Student: The target is a rhodanese domain-containing protein from Sordariales: MGVHVHEHCLKMARREDGTPWWSAFPEPSSSPVKITWSEVARLLQDRDQSQPREFLLVDTRRTDCIGGTIQGSLNIPAHSFYLMRVMLYDLCKQAGIKRIVFYCGSSNGRGPRCAAWMQDYINSVSDGSGSDYESDSGCSAEMTTQVMVGGIRGWVKAYGGEMMEGYDEKTWEHPKPDEETY

The starting design is a 74-residue minibinder: NKEKKATKIYKKYLKELKKDKKSKRSKFYVKIFKGFSIEEIFEFFKENGVDPEDYPELLKQFVQMVLFFLKISQ

What does the site look like?

Tutor: It is largely hydrophobic. Binder helix 4 lays L58, F62, M65 and F69 along a target helix bearing L83, M84, M87, L88 and L91, while binder F68 reaches the neighboring strands. All structures and outcomes here are computed, not measured. Each mutant is made from the baseline, the best design so far, and compared with it.

Student: Does the L58A mutant lose or gain affinity?

Tutor: It loses predicted affinity. Leucine rests against target L10, L83 and M84, whereas alanine reaches only target M12, and the binder shifts. A methyl group probably fills too little of this space.

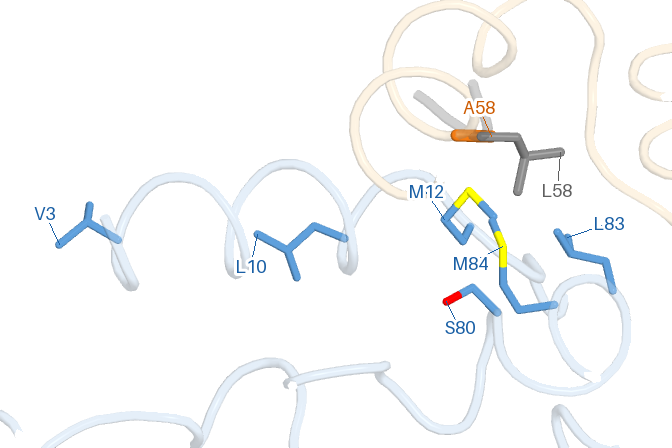
L58A near target L10, M12, L83 and M84, with the old side chain gray, the new one orange and target residues blue. Dashes in these pictures mark polar contacts in a single prediction; the discussion ignores those that don't recur across predictions.

Student: Judge L58E with M65F: does binding drop?

Tutor: Yes, predicted binding drops sharply. Binder M65 normally nestles among target L74, M84, M87, L88 and L91, but this mutant cannot be placed reliably. Burying a charge at 58 or crowding in a rigid ring at 65 could each be responsible.

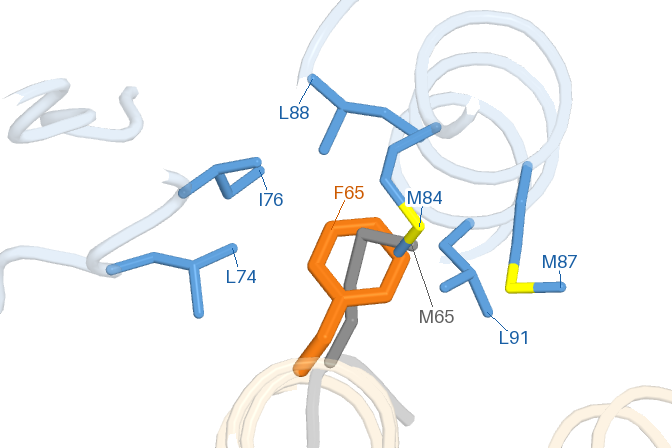
M65F with target L74, M84, M87, L88 and L91.

Student: Is binding worse or better with F62I?

Tutor: Neither; it is predicted to be about unchanged, so the baseline stays. The binder shifts, but isoleucine still covers target M84 and M87, suggesting that the ring is dispensable.

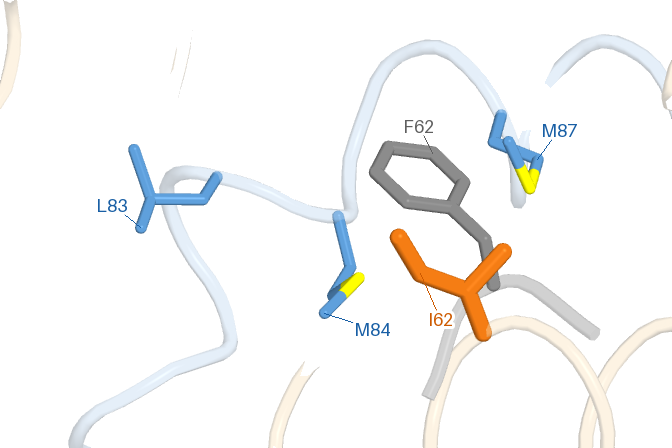
F62I with target M84 and M87.

Student: Say we introduce N48E and F69Y. Gain, loss, or no real change?

Tutor: A large predicted loss, with no trustworthy bound structure. In the baseline, N48 on helix 3 touches target L83, and F69 sits among target L88, L91, C92 and A95. A carboxylate or a hydroxyl may be costly in such nonpolar surroundings, but their effects cannot be separated.

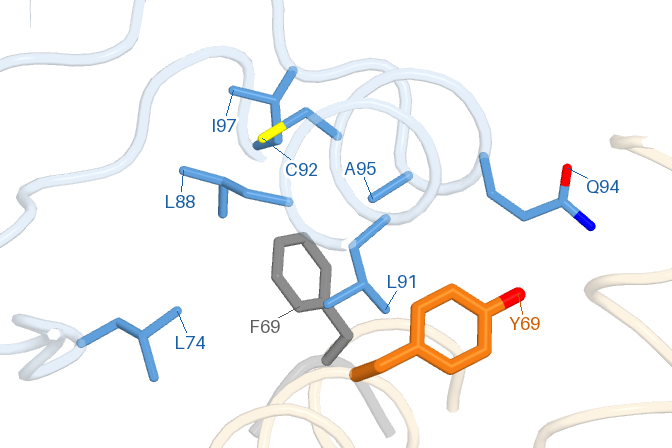
F69Y with target L88, L91, C92 and A95.

Student: Is V50F enhancing, neutral, or detrimental?

Tutor: Detrimental to predicted affinity. This loop valine only grazes target L83, while phenylalanine lies against both it and target F25. Binder F45 also gains contact with that leucine, so the contacts don't explain the loss.

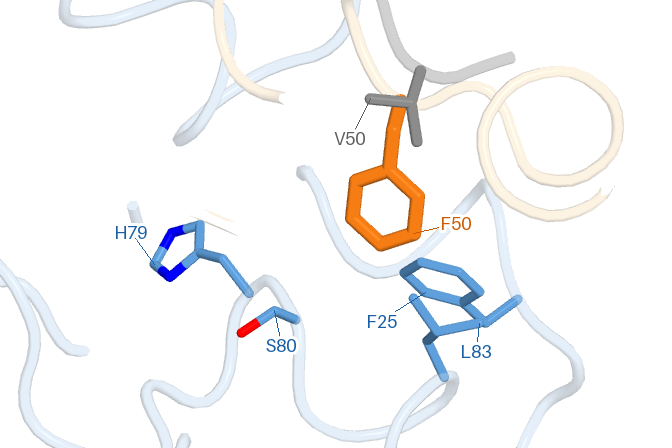
V50F with target F25 and L83, the old binder overlaid on the new pose.

Student: Does N48Y lose or gain affinity relative to the baseline?

Tutor: It gains a great deal of predicted affinity and becomes the baseline. Asparagine meets only target L83; tyrosine adds target F25, P26 and Y82, a patch of rings that plausibly suits an aromatic partner. Binder helix 2 also engages, with Y29 meeting target A95 and I32 meeting target D90 and Q94.

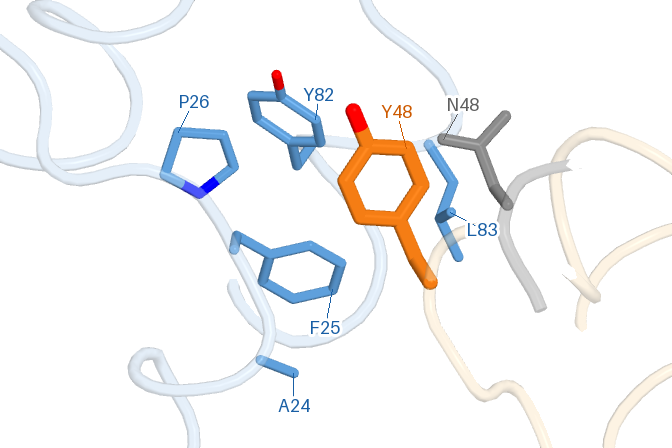
N48Y with target F25, P26, Y82 and L83.

Student: Does binding drop with K5E and F44M?

Tutor: No, it is predicted to climb, and both replacements join N48Y in the baseline. Position 5, on helix 1, has no lasting target contact either way, and methionine on helix 3 touches target L83 as phenylalanine does. The contacts don't reveal which replacement helps.

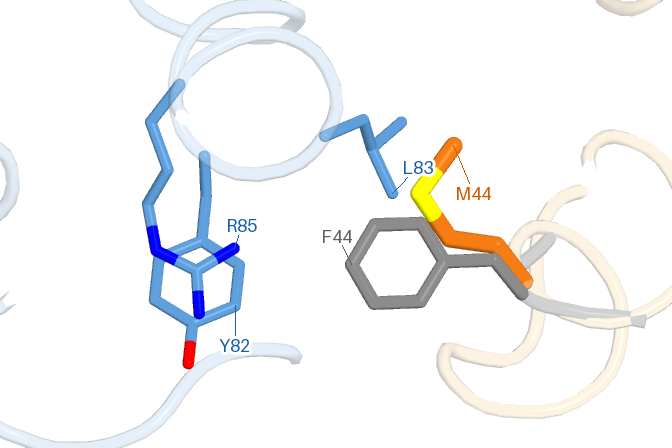
F44M with target Y82, L83 and R85.

Student: Worse or better with Y29W?

Tutor: Much worse, by prediction. Tyrosine lies against target L91, Q94 and A95. Tryptophan gives up the alanine, and binder I32 loses target D90, so the larger ring may seat helix 2 less well.

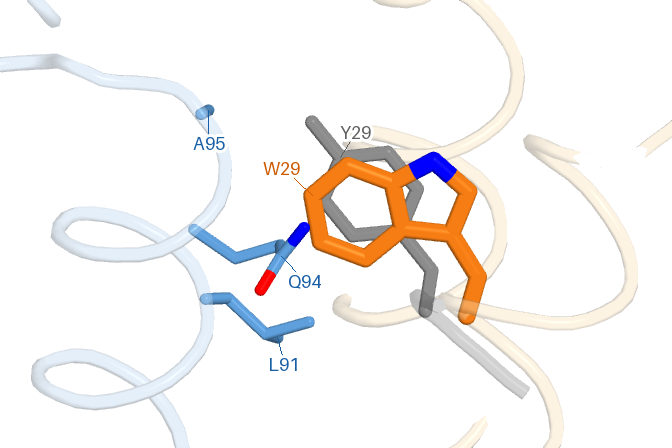
Y29W with target L91, Q94 and A95.

Student: Suppose we make D54V. Gain, loss, or no real change?

Tutor: No real change is expected, and it isn't kept. The aspartate on helix 4 touches target M12, while valine has no stable partner, so that contact seems to matter little.

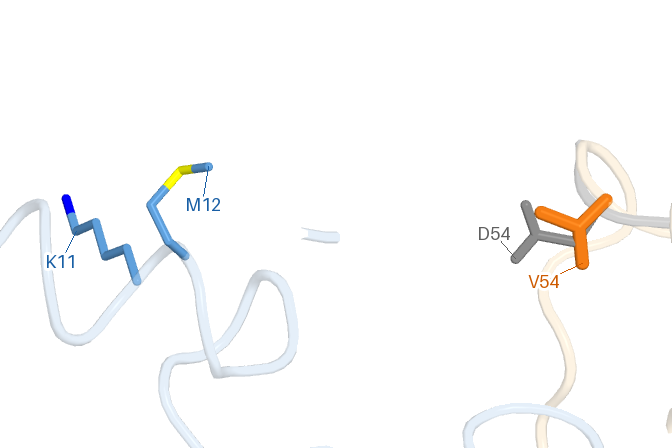
D54V with target K11 and M12.

Student: How would you classify F68R?

Tutor: As strongly detrimental to modelled affinity. Phenylalanine covers target L56, G72, S73 and L74. Arginine retains target L74, hydrogen-bonds to the backbone of target S73 and forms a salt bridge with target E165. Those polar bonds apparently cannot repay the lost ring packing, and binder Y29 also slips off target Q94 and A95.

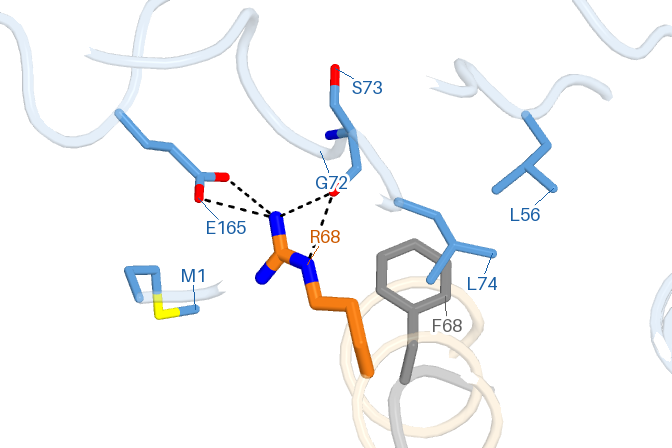
F68R with target L56, G72, S73, L74 and E165.

Student: Does the mutant with Y29A and E53K lose or gain affinity?

Tutor: It loses heavily in predicted affinity. Alanine abandons target L91, Q94 and A95. On helix 4, glutamate touches target K11, which may repel the incoming lysine; that side chain only brushes target E16. Either replacement could do the damage.

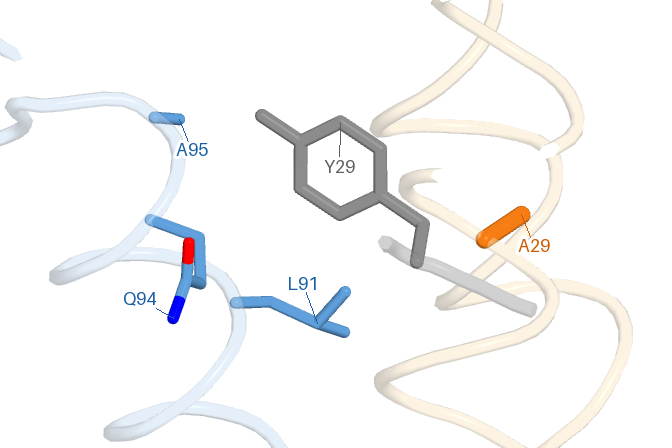
Y29A with target L91, Q94 and A95.

Student: Judge F45P: does binding drop?

Tutor: Yes, computed binding drops steeply. Phenylalanine presses on target L83, proline hardly reaches it, and binder V50 loses its hold there too. Proline also lacks a backbone amide hydrogen and may distort helix 3.

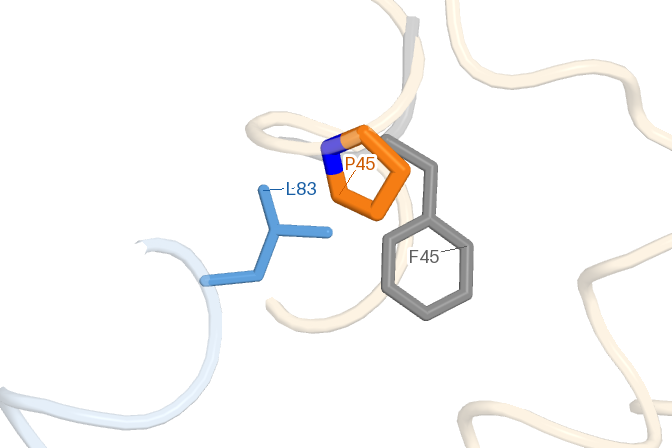
F45P with target L83.

Student: Is binding worse or better with I72L?

Tutor: Neither, in the prediction, so the baseline stands. This helix 4 isoleucine only skims target R53 and I97, and leucine makes no persistent contact. There is probably little to lose here.

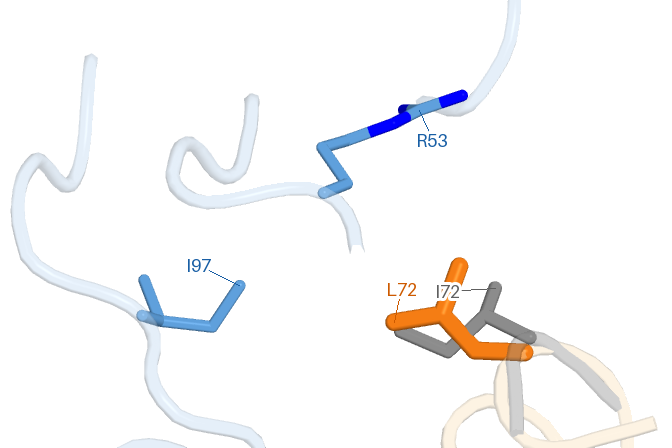
I72L with target R53 and I97.

Student: Say we put in M44L. Gain, loss, or no real change?

Tutor: No real change in predicted binding, and methionine stays. Both side chains rest on target L83, and their similar size and hydrophobicity may make them interchangeable.

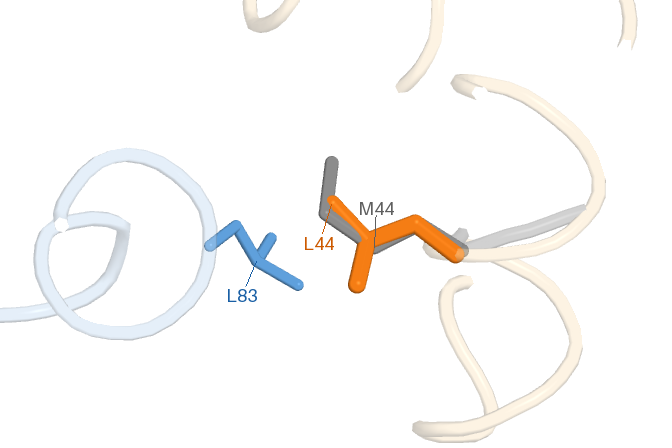
M44L with target L83.

Student: Classify L58T with F62I: enhancing, neutral, or detrimental?

Tutor: Severely detrimental to predicted affinity. Binder L58 now touches target M12, S80 and L83, and threonine keeps only the last. Position 62 retains target M84 and M87, but helix 2 loses contacts. F62I alone is neutral in the starting design, which casts suspicion on the small, polar threonine, though the different baseline or the pairing could matter.

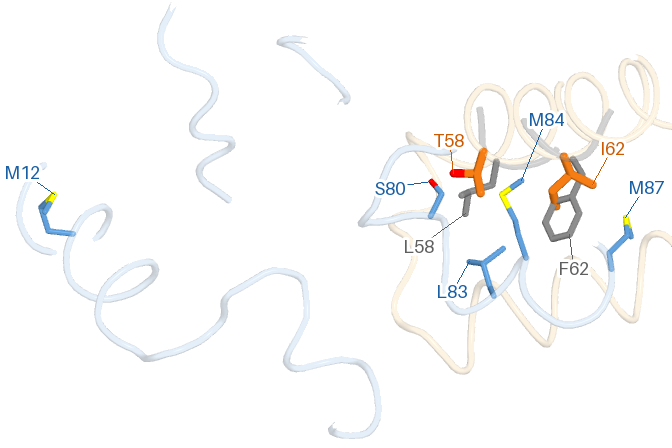
L58T and F62I with target M12, S80, L83, M84 and M87.

Student: Does L58I lose or gain affinity?

Tutor: Neither gain nor loss is predicted, so leucine stays. Like threonine, isoleucine keeps only target L83, so these contacts don't distinguish them. Taken with the alanine and glutamate mutants, this suggests that hydrophobic bulk matters more here than exact shape.

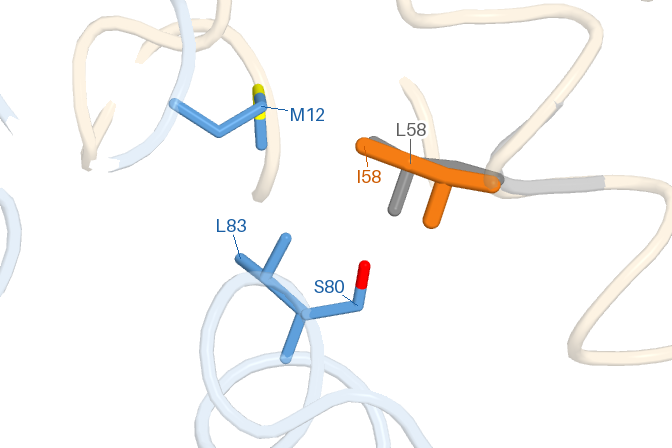
L58I with target M12, S80 and L83.

Student: Does binding drop with R25A and V50S?

Tutor: No, it is expected to hold steady, and neither is kept. Alanine on helix 2 gives up arginine's faint contact with target Q94, and serine loosens valine's contact with target L83. Both positions seem peripheral.

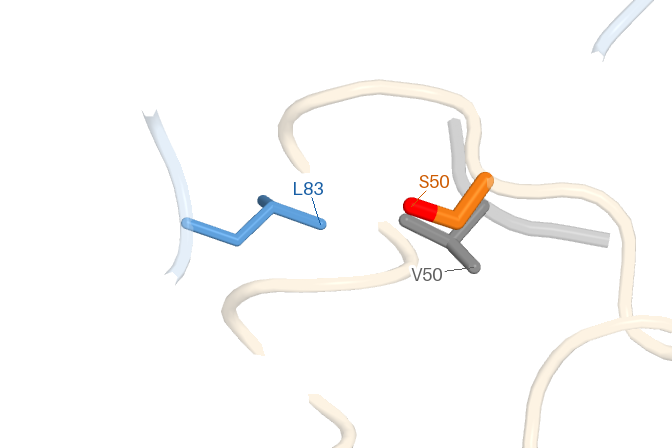
V50S with target L83.

Student: Which design comes out best overall?

Tutor: The one carrying K5E, F44M and N48Y, predicted to bind far better than the start, with a confidently modelled interface: NKEKEATKIYKKYLKELKKDKKSKRSKFYVKIFKGFSIEEIFEMFKEYGVDPEDYPELLKQFVQMVLFFLKISQ

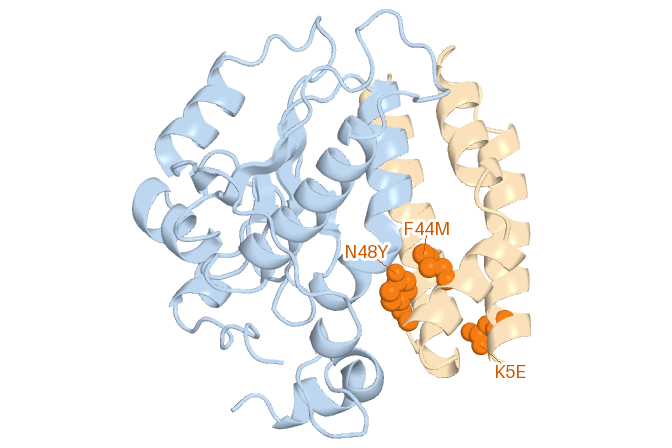
The final complex, with the target pale blue, the binder pale orange and the side chains of K5E, F44M and N48Y as orange spheres.

Student: What does this target want from a binder?

Tutor: The predictions favor broad hydrophobic coverage. On binder helix 4, that means leucine or isoleucine at 58, a sizable nonpolar residue at 62 and phenylalanine at 68. Binder M65 and F69 lie in the same nonpolar core, though neither is replaced alone.

On one flank, they favor tyrosine at 48 against target F25, Y82 and L83, supported by binder F45 and methionine or leucine at 44. On the other, they favor tyrosine at 29 against target L91, Q94 and A95. Binder positions 25, 54 and 72 appear more forgiving.

They argue against small or polar residues at 58, proline at 45, tryptophan at 29, phenylalanine at 50, and trading the ring at 68 for a salt bridge.